# A nanobody against an archaeal ribonuclease

The target was a ribonuclease, or possibly one domain of it, from the TACK group of archaea. The site spanned helices and an adjoining strand, mixing hydrophobic side chains with charged ones, mostly acidic.

Target sequence: MIIAGVDEAGRGAVIGPLVVACVSVRGKYIPKLVSLGVKDSKLLDYDLRFKLANDVRRYAYQIEYKVVDAKTVDKAVYKHKLNRLELTVMAELLNKVKYDIAVIDSPLRDCAKVVSFLSEKVEGRVLAFNYADRKFVTVACASIIAKTIRDGLVEALKEKFGDFGTGYPSDPKTIAFIREHGSEPIPIIRNSWLTVKRLFSVQKTLLDFTVDEKV

Starting nanobody: QVQLVESGGGLAQAGGSLRLSCAASGRTRTVFVTAWFRQPPGKEREFVAAGHWFGTSTYYADSVKGRFTISRDNAKNTVYLQMNSLKPEDTAVYYCAAAVLVESYGEEEFDYWGQGTQVTVSS

Residues are numbered sequentially along each chain, not by an antibody scheme. All structures and binding effects were computed, and none was measured. Each design was made from and compared with the best so far, called the reference, which at first was the starting nanobody.

## 1. His52Met and Ser57Asn

In the binder's CDR2, His52 lay against target Tyr65 and hydrogen-bonded to it, while Ser57 hydrogen-bonded to target Glu64. Predicted affinity decreased sharply when both were replaced. No reliable binding pose emerged. Loss of the polar contacts may have been responsible, but the effects of the two mutations could not be separated.

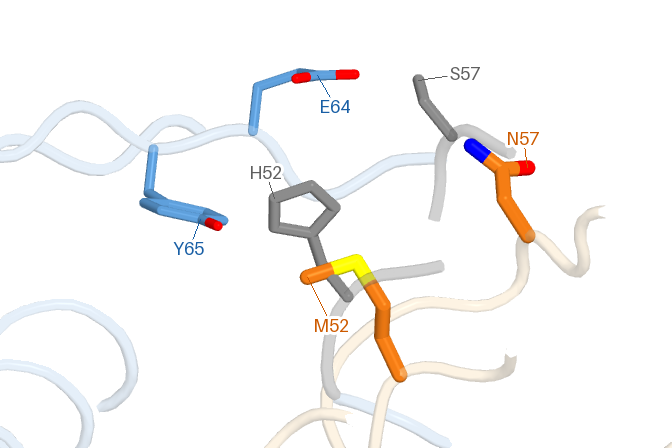
His52Met and Ser57Asn beside target Glu64 and Tyr65, with old side chains gray, new ones orange and target residues blue. Here and below, any dashes link polar atoms that lie close in one sampled model; the discussion ignores those that don't recur across predictions.

## 2. Gly55Ala

Gly55 in CDR2 hydrogen-bonded through its backbone to target Arg57. With alanine, computed binding went up greatly, and this design became the reference. The new methyl group rested on target Tyr65, and nearby hydrogen bonds rearranged: the backbone of binder Trp53 engaged Tyr65, and that of binder Phe54 engaged Arg57. Alanine probably filled a small space and restrained the loop.

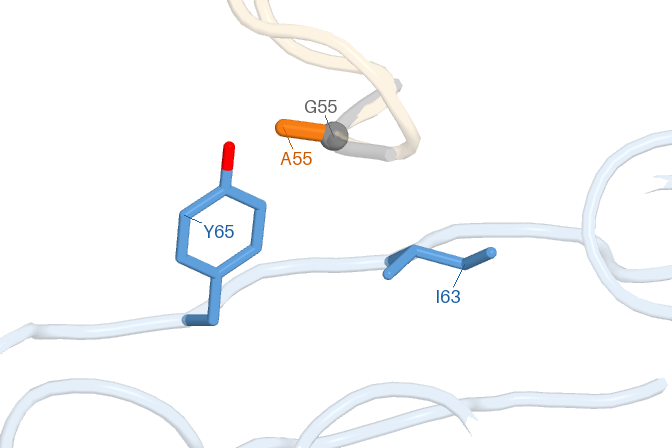
Gly55Ala with target Ile63 and Tyr65.

## 3. Arg29His and Ala55Ser

Arg29 in CDR1 lay against target Tyr46 and Phe50 and formed a salt bridge with Asp47; binder Ala55 touched target Tyr65. The double mutant was expected to be a much weaker binder. Both new side chains kept their aromatic neighbors, but the salt bridge disappeared. That loss, a polar hydroxyl placed against Tyr65, or both could account for the decline.

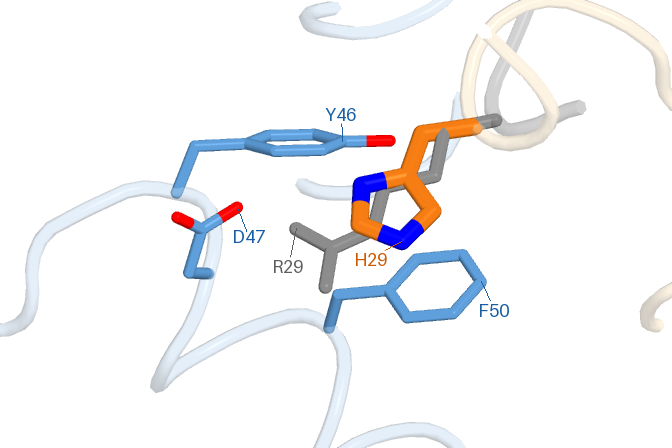
Arg29His with target Tyr46, Asp47 and Phe50.

## 4. Thr30Val

Thr30 in CDR1 rested on Glu155 and Ala156 of a target helix. Valine decreased predicted affinity. Although similar in size, it only grazed these residues and target Gly152, suggesting that threonine's hydroxyl better suited this partly polar surface.

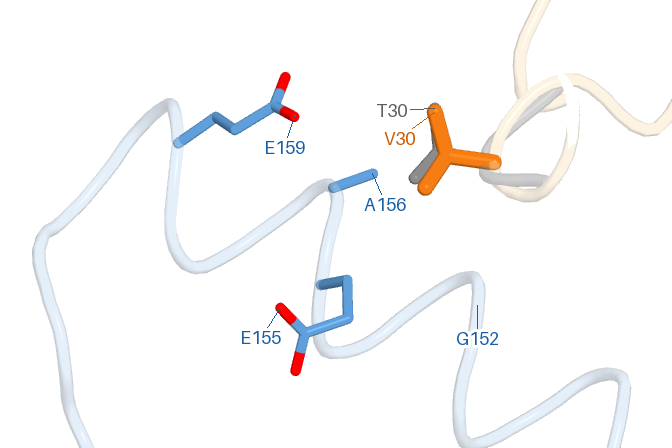
Thr30Val with target Gly152, Glu155, Ala156 and Glu159.

## 5. Phe32Tyr

Phe32 in CDR1 covered target Ile149, Gly152 and Leu153. Adding a hydroxyl sent computed binding far down. Tyrosine kept the packing and hydrogen-bonded to the backbone of Ile149 and Gly152, while contacts shifted elsewhere in CDR1 and CDR2. Helical backbone groups are usually already satisfied, so the new bonds may not have repaid the cost of stripping water from the hydroxyl.

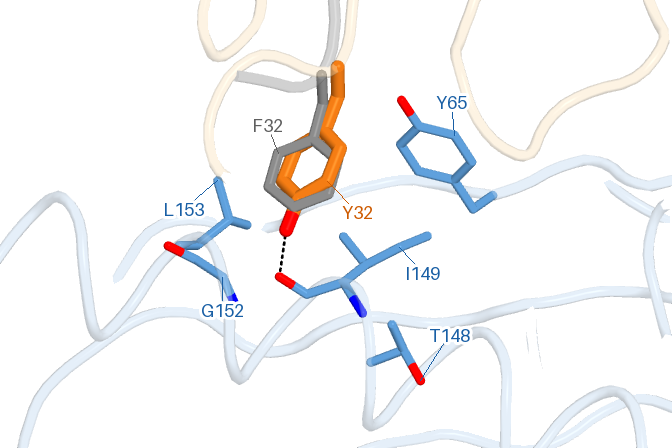
Phe32Tyr with target Tyr65, Thr148, Ile149, Gly152 and Leu153.

## 6. Ser57Asp

Binder Ser57, the hydrogen-bond partner of target Glu64, became aspartate. A large decrease in predicted affinity followed. The hydrogen bond gave way to neighboring negative charges, which probably repelled each other.

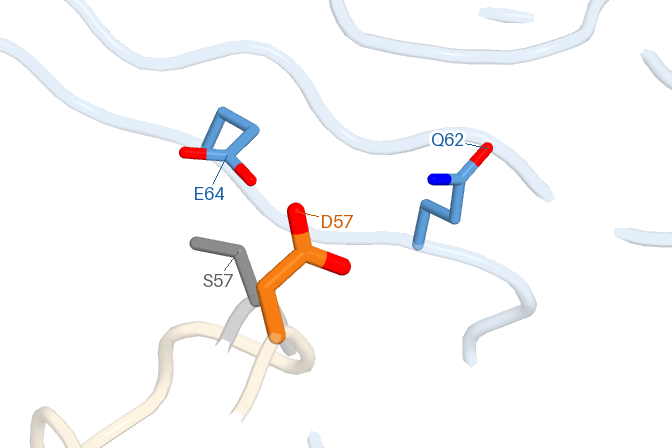
Ser57Asp with target Gln62 and Glu64.

## 7. Thr30Lys and Ala55Tyr

Binder Thr30 touched target Glu155 and Ala156, and binder Ala55 touched target Tyr65. Enlarging both gave what was expected to be a far weaker binder. The nanobody could not be placed with confidence. Crowding by tyrosine was a plausible cause, although lysine may also have contributed.

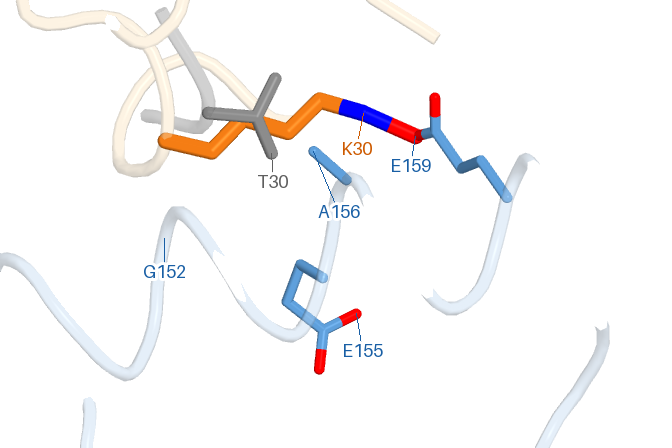
Thr30Lys with target Gly152, Glu155, Ala156 and Glu159.

## 8. Arg29Gly

This mutation removed the CDR1 side chain that contacted target Tyr46, Asp47 and Phe50. Computed binding went down steeply. Glycine made only glancing contact with target Tyr46 and Gly152. Arginine's value probably lay in combining charge pairing with a long surface for the aromatic rings to lie against.

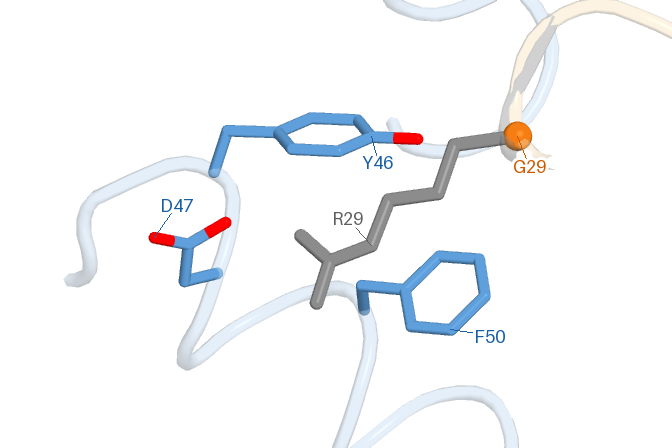
Arg29Gly with target Tyr46, Asp47 and Phe50.

## 9. Phe54Arg and Ser57Asn

Phe54 in CDR2 sat among target Phe50, Ala53, Asn54, Ile145, Thr148 and Ile149, while binder Ser57 bonded to target Glu64. Predicted affinity decreased greatly, and the modelled complex was too uncertain to interpret. A charge would be expected to fit poorly in this largely hydrophobic pocket, but Ser57Asn could have shared the blame.

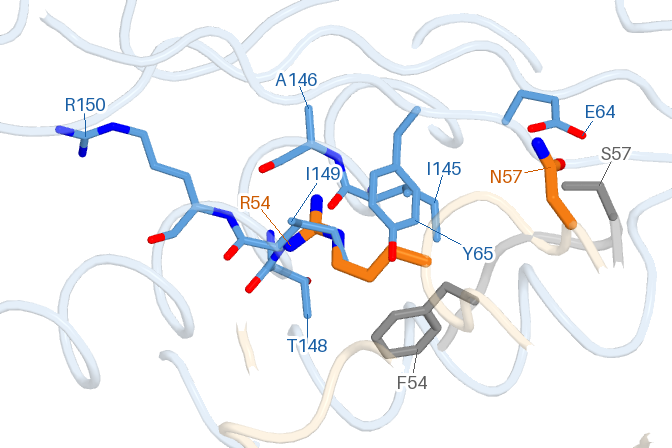
Phe54Arg and Ser57Asn laid onto the reference pose, with target residues including Glu64, Tyr65, Ile145 and Ile149.

## 10. Trp53Gln and Leu101Tyr

Trp53 in CDR2 leaned on target Phe50, its backbone bonded to target Tyr65; Leu101 in CDR3 touched target Val67 and Leu153. Together the mutations increased predicted affinity, and both entered the reference. Gln53 hydrogen-bonded to target Asn54 and, through its backbone, to Arg57. Tyr101 lay across Tyr65 and Val67, and binder His52 regained its original hydrogen bond to Tyr65. Better polar pairing, aromatic packing or both may have supplied the gain.

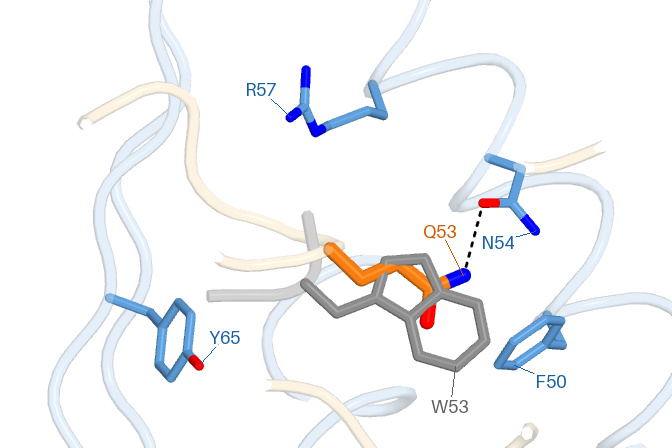
Trp53Gln with target Phe50, Asn54, Arg57 and Tyr65.

## 11. Phe54Ser

Binder Phe54, which filled the pocket between the target helices, was changed on its own. The result was expected to be a much weaker binder. Of the pocket's lining, serine reached only Ile149, suggesting that burial of the large nonpolar ring anchored the interface.

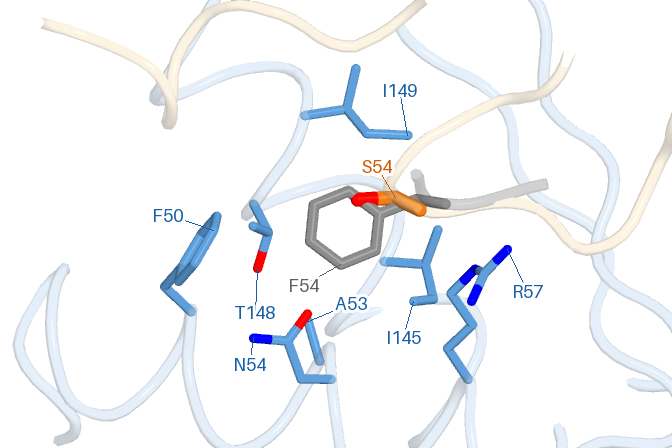
Phe54Ser with target Phe50, Ala53, Asn54, Arg57, Ile145, Thr148 and Ile149.

## 12. Tyr101Ser

Binder Tyr101 covered target Tyr65 and Val67. With serine in its place, computed binding went down. The short side chain lost these contacts and merely brushed target Leu153, so this position appeared to need enough bulk to reach the strand.

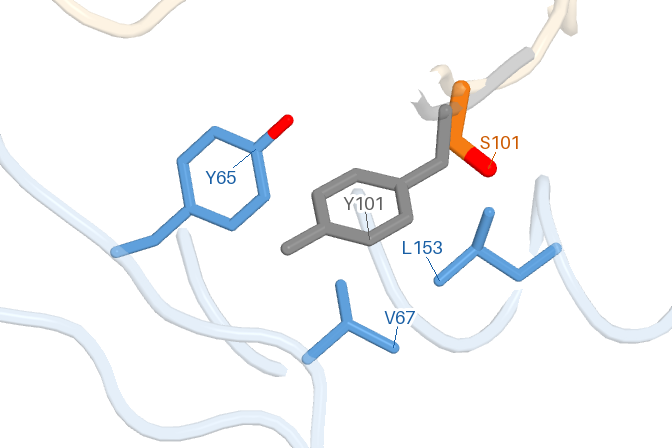
Tyr101Ser with target Tyr65, Val67 and Leu153.

## 13. Val100Pro

Val100 in CDR3 touched target Leu153 and Ala156. Proline increased predicted affinity and was carried into the reference. It retained only the Ala156 contact, but in CDR1, Arg27 gained a salt bridge to target Glu155 and packing against Glu159, and binder Thr30 settled against Glu155. Proline may have stiffened CDR3 in a way that seated CDR1 better.

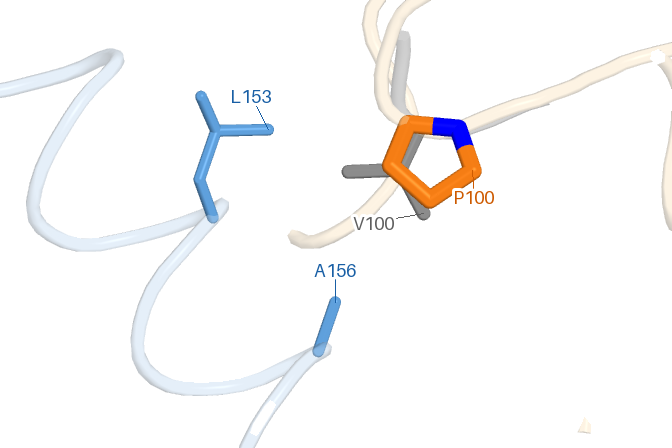
Val100Pro with target Leu153 and Ala156.

## 14. Phe32Tyr

In the updated reference, binder Phe32 again lay over target Ile149, Gly152 and Leu153. Tyrosine decreased predicted affinity, though less severely than in design 5. It preserved the packing and this time hydrogen-bonded to the backbone of target Thr148 and Gly152. In both backgrounds, burying the hydroxyl seemed to cost more than its bonds returned.

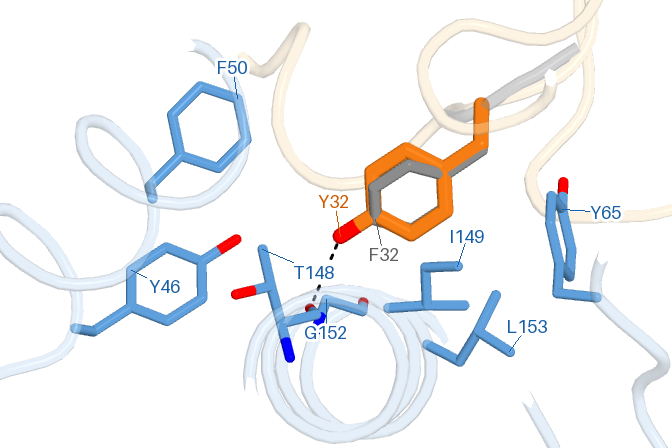
Phe32Tyr with target residues including Thr148, Ile149, Gly152 and Leu153.

## 15. Arg27Thr and Ala55Leu

Binder Arg27 formed salt bridges with target Glu155 and Glu159; binder Ala55 touched target Tyr65 and bonded through its backbone to Arg57. Computed binding went down sharply on replacing both. Thr27 offered only a hydrogen bond to Glu159. Leu55 extended its contacts to target Ile63 and Glu64, but binder Thr56 and Ser57 lost hydrogen bonds to those same residues. Leucine may have wedged CDR2 away from the strand, although the lost salt bridges could equally have mattered.

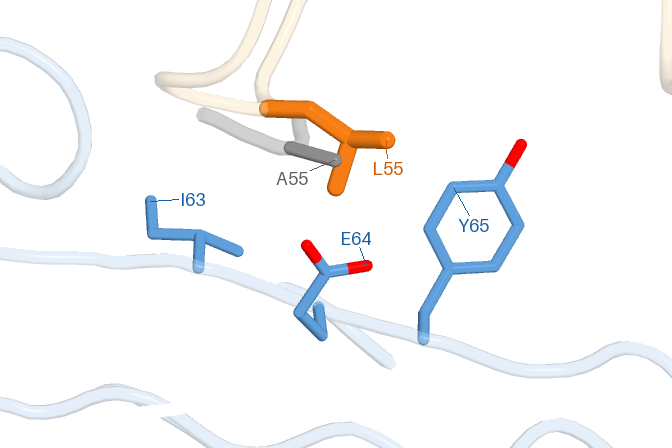
Ala55Leu with target Ile63, Glu64 and Tyr65.

## The resulting design and the target's preferences

Design 13 was the best overall. It carried Trp53Gln, Gly55Ala, Val100Pro and Leu101Tyr, had a confidently modelled interface, and was expected to be a far stronger binder than the starting nanobody.

Final sequence: QVQLVESGGGLAQAGGSLRLSCAASGRTRTVFVTAWFRQPPGKEREFVAAGHQFATSTYYADSVKGRFTISRDNAKNTVYLQMNSLKPEDTAVYYCAAAPYVESYGEEEFDYWGQGTQVTVSS

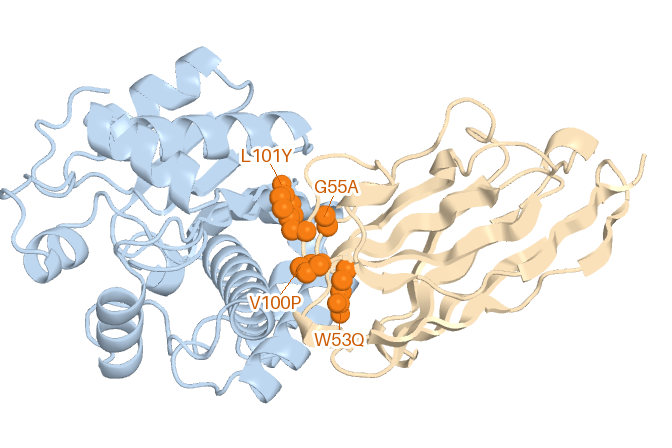
The final complex, with the target pale blue, the binder pale orange and side chains that differ from the start as orange spheres.

The predictions favored a nonpolar core, with binder Phe54 in the pocket between the target helices and binder Phe32 over target Ile149, Gly152 and Leu153. Along the target strand, they favored a small alanine at binder position 55, with His52, Thr56 and Ser57 supplying hydrogen bonds. Binder Arg29 paired with target Asp47, while binder Arg27 and Thr30 met the acidic helix around target Glu155. Proline was preferred at binder position 100, and Gln53 and Tyr101 were favored as a pair.

The predictions argued against shrinking binder residues 29, 54 or 101, adding a hydroxyl at 32, exchanging the one at 30 for a methyl, or setting a negative charge at 57 opposite target Glu64. Bulky residues at 55 also looked unfavorable, although they were tried only alongside other mutations.